# Substitutions in a minibinder designed against an actinomycete oxidoreductase

The target was a nitroreductase family deazaflavin-dependent oxidoreductase from Actinomycetes.

Target sequence: MTQPDDYVPSLFPSVRDQVALYEATDGREGGTLEGRPVVILTHRGARSGKLRKTPVMRIELGPGYLVVASYGGAPNHPSWYHNLIANPLVLVRDGDTLRSMVAREAAGPEKAALWETADAAWPHFPEYRASTTREIPLLVLEPPG

Starting binder sequence: MSKKQIDSIILNMLEVIEALVNDEPVDIKGLLKFLRKMNKKDFKEFKKKFKKEIKKMDPDDLKDLIKKLKKSPDKDLQEIAEVLLEILKS

Modelled complex:
């Protein structure tokens, strides 16, 4: 399948090249970040509407995914968080599958329970929470409908 | 600041630059708070690591971004421009 006309690759070669490699090999190469599996999230710029692609940690959650906007404990939310809030219909490439998903932000008791799932998948998330004062968002990606 | 914390700030600054080049909204207040708190030693380490990454950009794109940010009425964006100029100076 050809790239959409409005796709804008990352300015940073490491991200751009990982995405290209992942997609060319159905995730057999470029499929990890710090030793953990990733999926490729396709999302639209909150202002421009242009397509972006970002590797995020692969955390399964029922028929969908949990995505964690920790960004290594950075002081601001990653821009893909803002994109998902503005444009919640996204694509998730997981190996050789590409599925539409709808993003929603978890809150309250659901968020508390989902942190247990996230921490089991990546034991550095508590350290990221401790290194920033922002409340790290958790997003649930669900099949449309 | 720990080395992990400095690395996180570098990632955040790179993402801010990419968003600004691509004309996307981006939150910069948290980033600026951490940059203002860096002591001289931490800022020197931040500059060294960050400069390696930012030099990979097209110099004309970086120059145009800095010019745009200096003209902005937003003082926080002006501060990002000054940080970029300081980094490129060294």
């Amino acid at each position: 399948m050809t790239q959409p006309d409005d796709y804008v690759p990352s300015l940073f070669p490491s991200v751009r090249d990982q995405v290209a490699l992942y997609e060319a090999t159905d995730g057999r190469e470029g499929g990890t970040l710090e030793g953990r599996p990733v999926v490729i999230l396709t999302h639209r710029g909150a202002r421009s509407g242009k397509l972006r692609k970002t590797p995020v940690m692969r955390i399964e959650l029922g028929p969908g995914y949990l995505v964690v906007a920790s960004y290594g404990g950075a002081p601001n939310h990653p821009s893909w968080y803002h994109n998902l809030i503005a444009n919640p219909l996204v694509l998730v490439r997981d190996g050789d599958t590409l599925r539409s998903m709808v993003a929603r932000e978890a809150a309250g008791p659901e968020k508390a329970a989902l942190w247990e799932t996230a921490d089991a998948a990546w034991p550095h998330f508590p350290e990221y929470r401790a290194s920033t004062t922002r409340e790290i968002p958790l997003l649930v990606l669900e099949p449309p409908g | 600041m720990s080395k992990k914390q400095i690395d996180s700030i570098i990632l955040n600054m790179l993402e801010v630059i990419e968003a600004l080049v691509n004309d996307e909204p981006v939150d910069i207040k948290g980033l600026l708070k951490f940059l203002r708190k860096m002591n001289k030693k931490d800022f020197k380490e931040f500059k060294k690591k960050f400069k390696k990454e930012i030099k990979k950009m097209d110099p004309d794109d970086l120059k145009d971004l800095i010019k745009k940010l200096k003209k902005s009425p937003d003082k926080d964006l002006q501060e990002i421009a000054e940080v970029l100029l300081e980094i490129l100076k060294s």

All structures and changes in binding were predicted by computation, and none was confirmed by measurement.

## Mutant L31F

For the binder's L31F mutant, the predicted strength of binding stayed about level with that of the parent sequence, initially the starting design. Binder L31, in helix 2, only grazed target P75 and N76. F31 formed a hydrogen bond to target N76 through its backbone, which required no aromatic ring. Elsewhere, the salt bridge to target R52 passed from binder E24 to E18, and binder N22 and D27 lost their packing. The gains and losses may have offset each other, and leucine was retained.

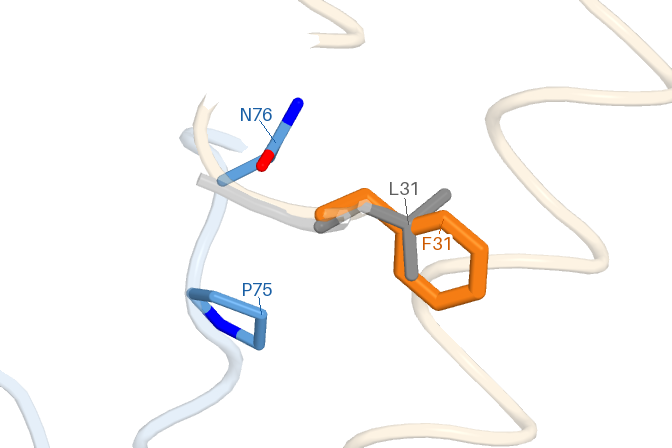
Binder L31F beside target P75 and N76, with the old side chain in gray, the new one in orange and target residues in blue. These views use one predicted model apiece and draw its polar contacts as dashes; a bond that most other predictions lack is treated as absent in the text.

## Mutant N12L

Here N12L lowered predicted binding. Binder N12, in helix 1, had rested against target loop residues A74, P75 and N76, hydrogen bonding to both the backbone and the side chain of N76. Leucine is similar in size but has no amide to make such bonds, which probably explained the decline. The mutant could not be placed reliably on the target, and it was set aside.

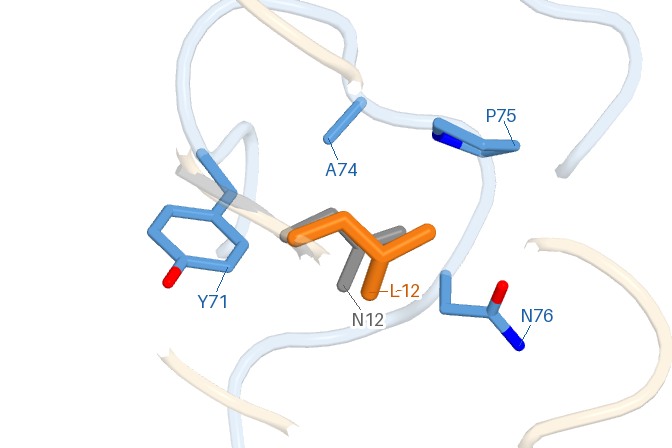
Binder N12L with target Y71, A74, P75 and N76.

## Mutant L11I

With L11I, the binder was predicted to bind the target much as before. In helix 1, leucine and isoleucine both packed against target Y71 and hydrogen bonded to it through the binder backbone. Moving the branch point of the aliphatic side chain apparently disturbed neither interaction. The parent sequence kept leucine.

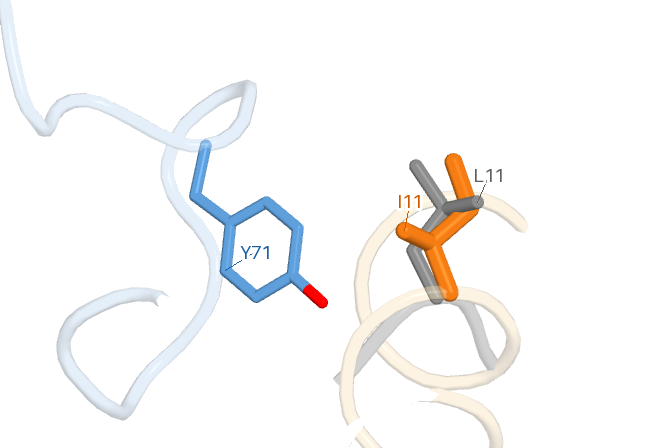
Binder L11I next to target Y71.

## Mutant N22H

Predicted affinity following N22H was roughly maintained relative to the parent sequence. Binder N22, at the end of helix 1, lay against target R52, whereas histidine lay against target V8 and L11. Among other shifts, binder E18 replaced E24 as the salt bridge partner of target R52. The ring appeared to trade one set of contacts for another of similar value and was not adopted.

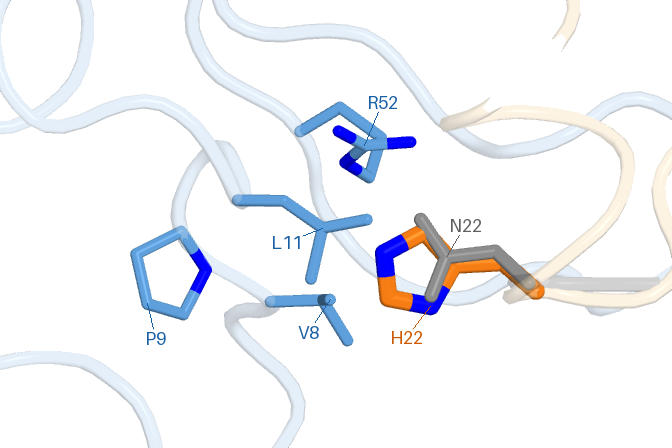
Binder N22H among target V8, P9, L11 and R52.

## Mutant E18M

Benchmarked against the parent sequence, E18M ranked far lower for predicted binding. Binder E18, in helix 1, had packed along target S10, L11 and F12, with hydrogen bonds to S10 and the backbone of L11 in that loop. Methionine offers comparable reach without the carboxylate, suggesting that packing alone could not replace those bonds. No dependable binding geometry emerged, and the substitution was dropped.

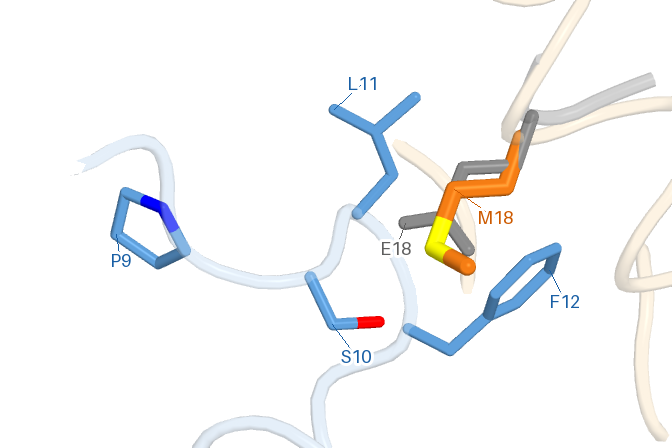
Binder E18M beside target P9, S10, L11 and F12.

## Mutant E18R

For the E18R mutant, the computed strength of binding shrank sharply. Arginine is polar, but its side chain donates hydrogen bonds, whereas the backbone NH of target L11 needs an acceptor. Its positive charge may also have been unfavorable near target R52, although the modelled complex was too uncertain to assign new contacts. Both substitutions at this position pointed to a need for the carboxylate, and glutamate remained.

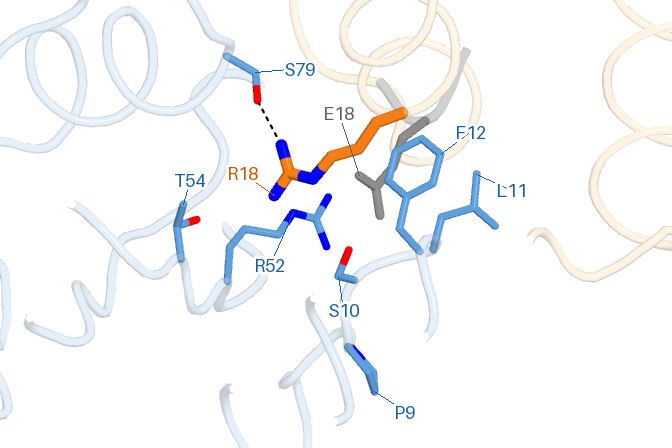
Binder E18R with nearby target residues, including S10, L11, F12 and R52.

## Mutant E24F

Here E24F greatly lowered predicted binding. Binder E24, in the loop after helix 1, had packed against target G45 and hydrogen bonded to the backbone of target A46, R47 and S48. It also bonded to the side chain of target S48 and formed a salt bridge with target R52. A phenyl ring cannot reproduce this polar network, which was probably why the mutant had no well-defined placement. It was not carried forward.

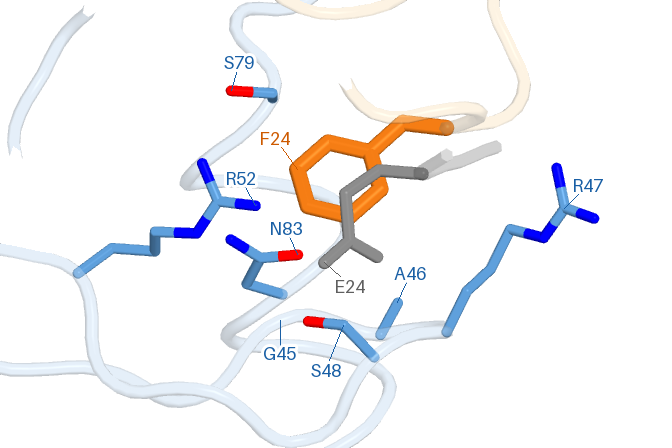
Binder E24F with the target loop from G45 to S48 and target R52.

## Mutant N12Q

N12Q was predicted to make the binder bind the target far better. Glutamine preserved the hydrogen bond to the backbone of target N76 and the packing against target A74 and N76. It reached target Y71 while giving up target P75 and the bond to the N76 side chain. Elsewhere, binder I54 gained contact with target F12, and binder K4 lost its salt bridge to target E127.

Read alongside N12L, this suggested that the site favored an amide and that an extra methylene positioned it better, although the contacts did not fully account for so large a gain. The N12Q mutant became the parent sequence.

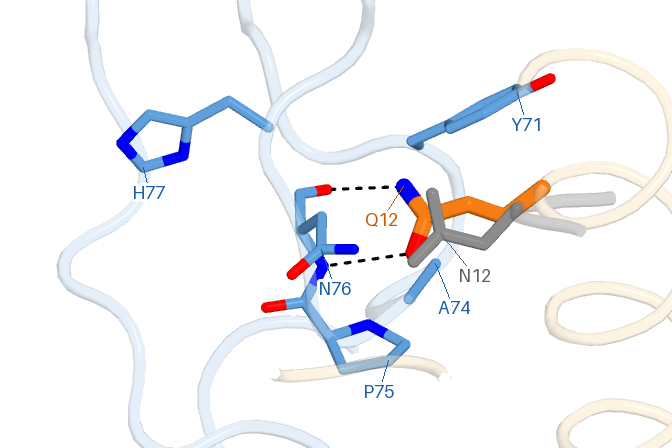
Binder N12Q with target Y71, A74, P75, N76 and H77.

## Mutant E15R

Predicted affinity following E15R decreased steeply relative to the new parent sequence. Binder E15, in helix 1, had fitted against target Y71, P78 and S79, hydrogen bonding to the backbone and side chain of S79. Arginine is longer, oppositely charged and unsuited to accepting hydrogen bonds, so it probably could not occupy this site in the same way. Its contacts could not be established with confidence, and the mutant was discarded.

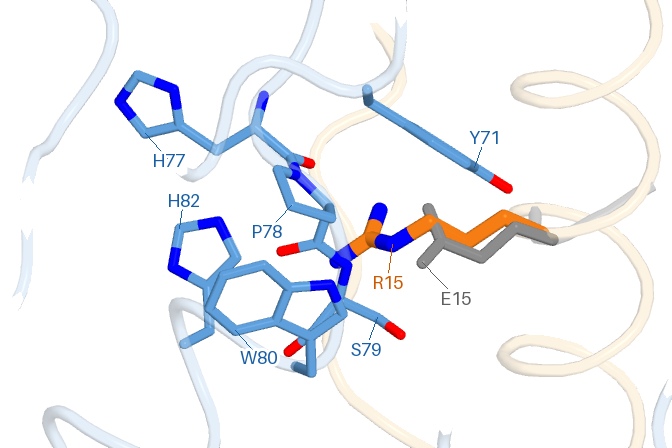
Binder E15R laid onto the pose of the parent sequence, near target Y71, P78, S79 and W80.

## Mutant F34L

Compared with the parent sequence, F34L ranked far lower for computed binding. Both side chains, projecting from helix 2, touched target P75. With leucine, however, binder I9 lost contact with that proline, and binder Q12 lost its packing and hydrogen bond to target N76. A new hydrogen bond from binder E15 to target Y71 evidently did not compensate. Aromatic rings pack well against proline, and binder F34 may thereby have held this target loop against neighboring binder residues. Phenylalanine was retained.

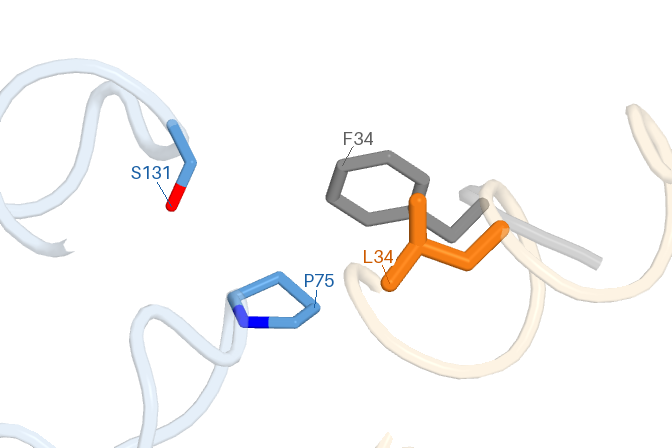
Binder F34L with target P75 and S131.

## Mutant E15D

For the E15D mutant, the predicted strength of binding grew substantially. Aspartate kept the hydrogen bonds to the backbone and side chain of target S79 and still packed against target Y71 and S79, though no longer against P78. No new contact explained the improvement. Possibly the shorter side chain presented the same carboxylate with less strain or a smaller loss of flexibility. E15D joined N12Q in the parent sequence.

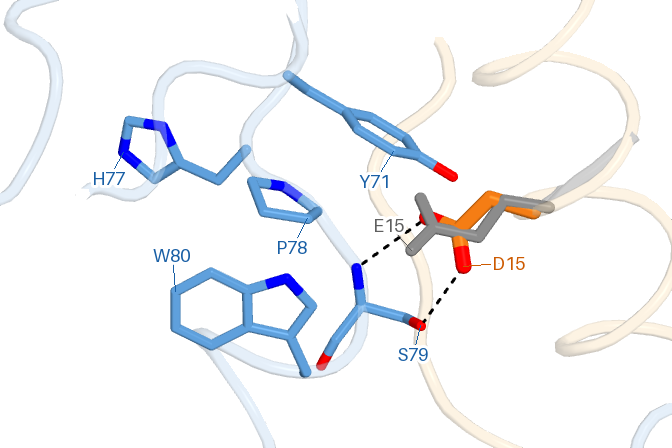
Binder E15D with target Y71, H77, P78, S79 and W80.

## Mutant D15W

Here D15W lowered modelled binding by a wide margin. Tryptophan packed against target T54, Y71 and W80 and hydrogen bonded to Y71, but the bonds to target S79 disappeared. Binder I54 and M57 also lost contact with target F12, suggesting that the bulky ring displaced other parts of the interface. Together with E15R and E15D, this indicated a preference for a compact acidic residue, and aspartate stayed.

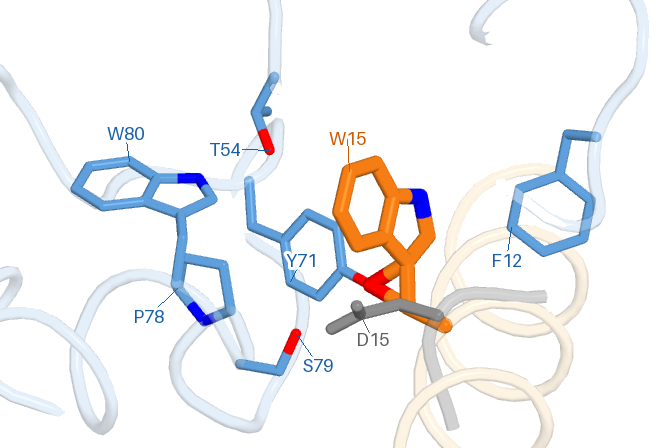
Binder D15W among target F12, T54, Y71, S79 and W80.

## Mutant D23N

With D23N, the binder was expected to bind the target about as well as the parent sequence did. This loop residue hydrogen bonded to target R47 through its own backbone, both before and after the substitution. The salt bridge it had made to R47 in the starting design was already absent from the parent sequence, which may explain why removing the charge mattered little. Aspartate was kept.

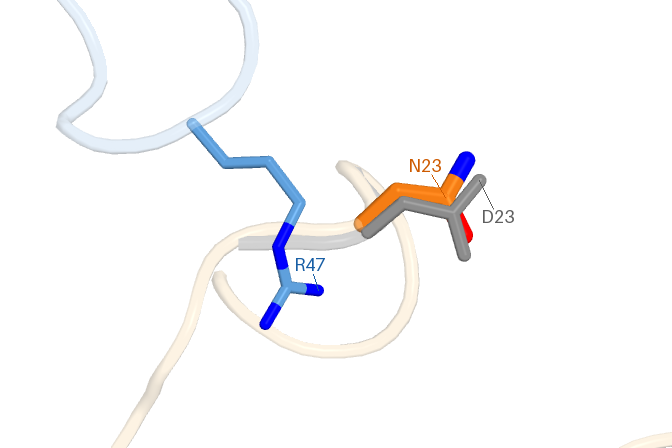
Binder D23N next to target R47.

## Mutant L14M

Computed affinity following L14M remained close to that of the parent sequence. Either side chain at this helix 1 position lay against target F12, although binder I54 lost its contact with that ring in the mutant. The aromatic surface appeared to accept both hydrophobic partners about equally, and the parent sequence was unchanged.

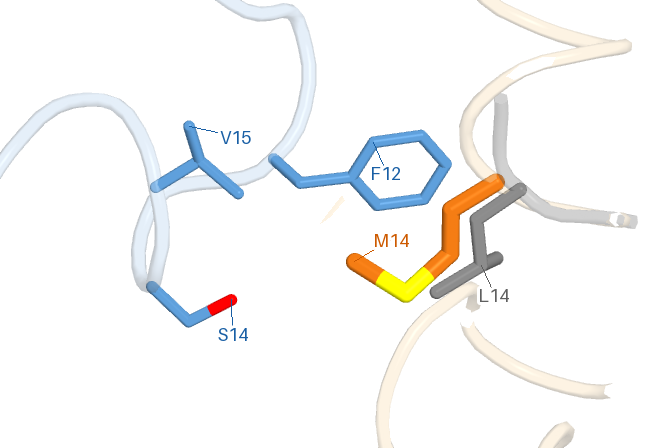
Binder L14M with target F12, S14 and V15.

## Mutant N22E

Set against the parent sequence, N22E ranked about equally for predicted binding. Glutamate kept the packing against target R52, added a salt bridge to it and reached target V8. Binder E24 also gained packing against target R52. Because that arginine was already paired with binder E24, another carboxylate may have offered little beyond the cost of shedding its water. The substitution was not adopted.

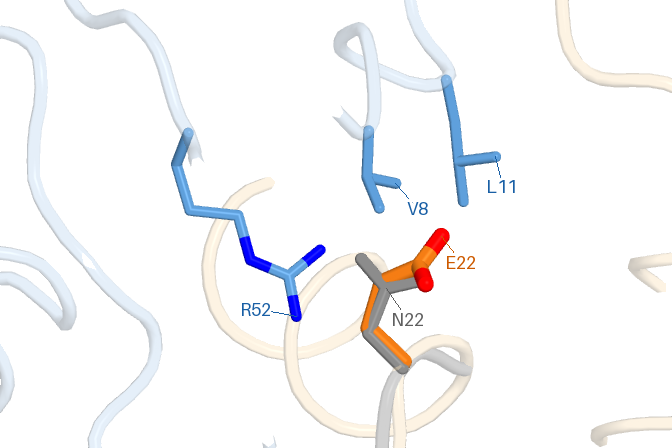
Binder N22E with target V8, L11 and R52.

## Mutant N22Y

For the N22Y mutant, the predicted strength of binding persisted at about the same level. Tyrosine retained contact with target R52, extended over target V8 and L11, and hydrogen bonded to the backbone of target P9. These additions brought no clear benefit. With histidine and glutamate also neutral, binder position 22 appeared to be a permissive site, and asparagine remained.

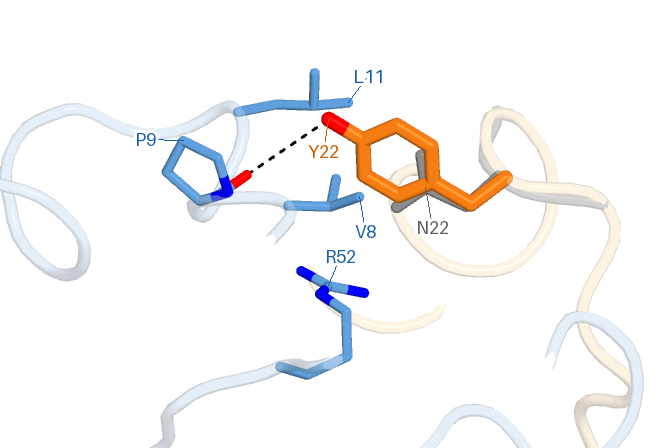
Binder N22Y with target V8, P9, L11 and R52.

## Mutant D27T

Here D27T kept predicted binding roughly steady. Binder D27, in the loop before helix 2, packed against target N76 and hydrogen bonded to target H82, whereas threonine made only glancing contact with either. Those interactions therefore seemed to contribute little, perhaps because water could replace them. The substitution was not carried forward.

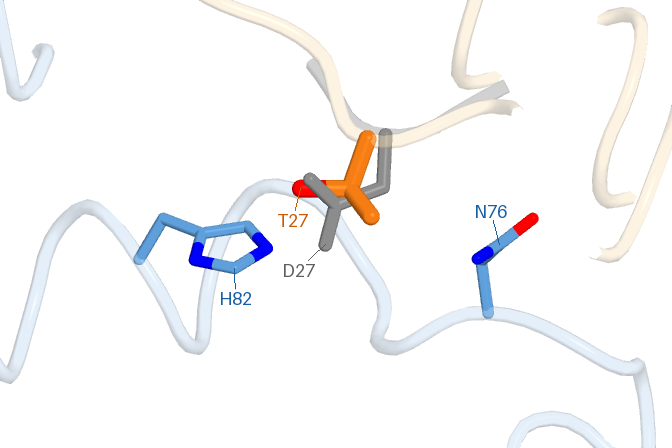
Binder D27T with target N76 and H82.

## Final design with N12Q and E15D

The best design carried N12Q and E15D. It ranked far above the starting design for predicted binding, and its interface was modelled with confidence.

Final binder sequence: MSKKQIDSIILQMLDVIEALVNDEPVDIKGLLKFLRKMNKKDFKEFKKKFKKEIKKMDPDDLKDLIKKLKKSPDKDLQEIAEVLLEILKS

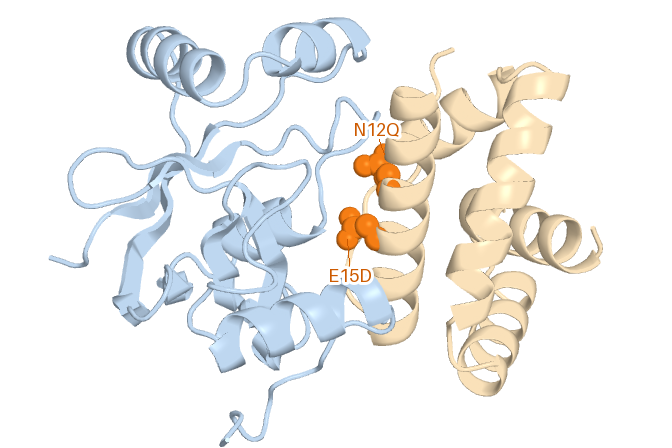
The whole final complex, with the target in pale blue, the binder in pale orange and the substituted binder side chains Q12 and D15 as orange spheres.

## What the predictions favored

The predictions favored a binder that placed hydrogen bond acceptors against the target backbone. Binder Q12 presented an amide to target N76, and binder D15 a short carboxylate to target S79. Binder E18 engaged target S10 and L11, while binder E24 engaged the target loop from A46 to S48 and target R52. Length mattered as well as chemistry, with the longer amide preferred at binder position 12 and the shorter acid at position 15.

Hydrophobic packing supported these polar anchors. An aromatic ring was favored over leucine at binder position 34, against target P75. Binder positions 11 and 14, facing target Y71 and F12 respectively, accepted conservative hydrophobic replacements. Binder positions 22, 23, 27 and 31 tolerated the substitutions tried, but even added contacts there left predicted binding about the same.

The changes to avoid, according to the predictions, were hydrophobic or bulky aromatic replacements of the polar anchors, arginine at binder positions 15 and 18, and loss of the ring at binder position 34.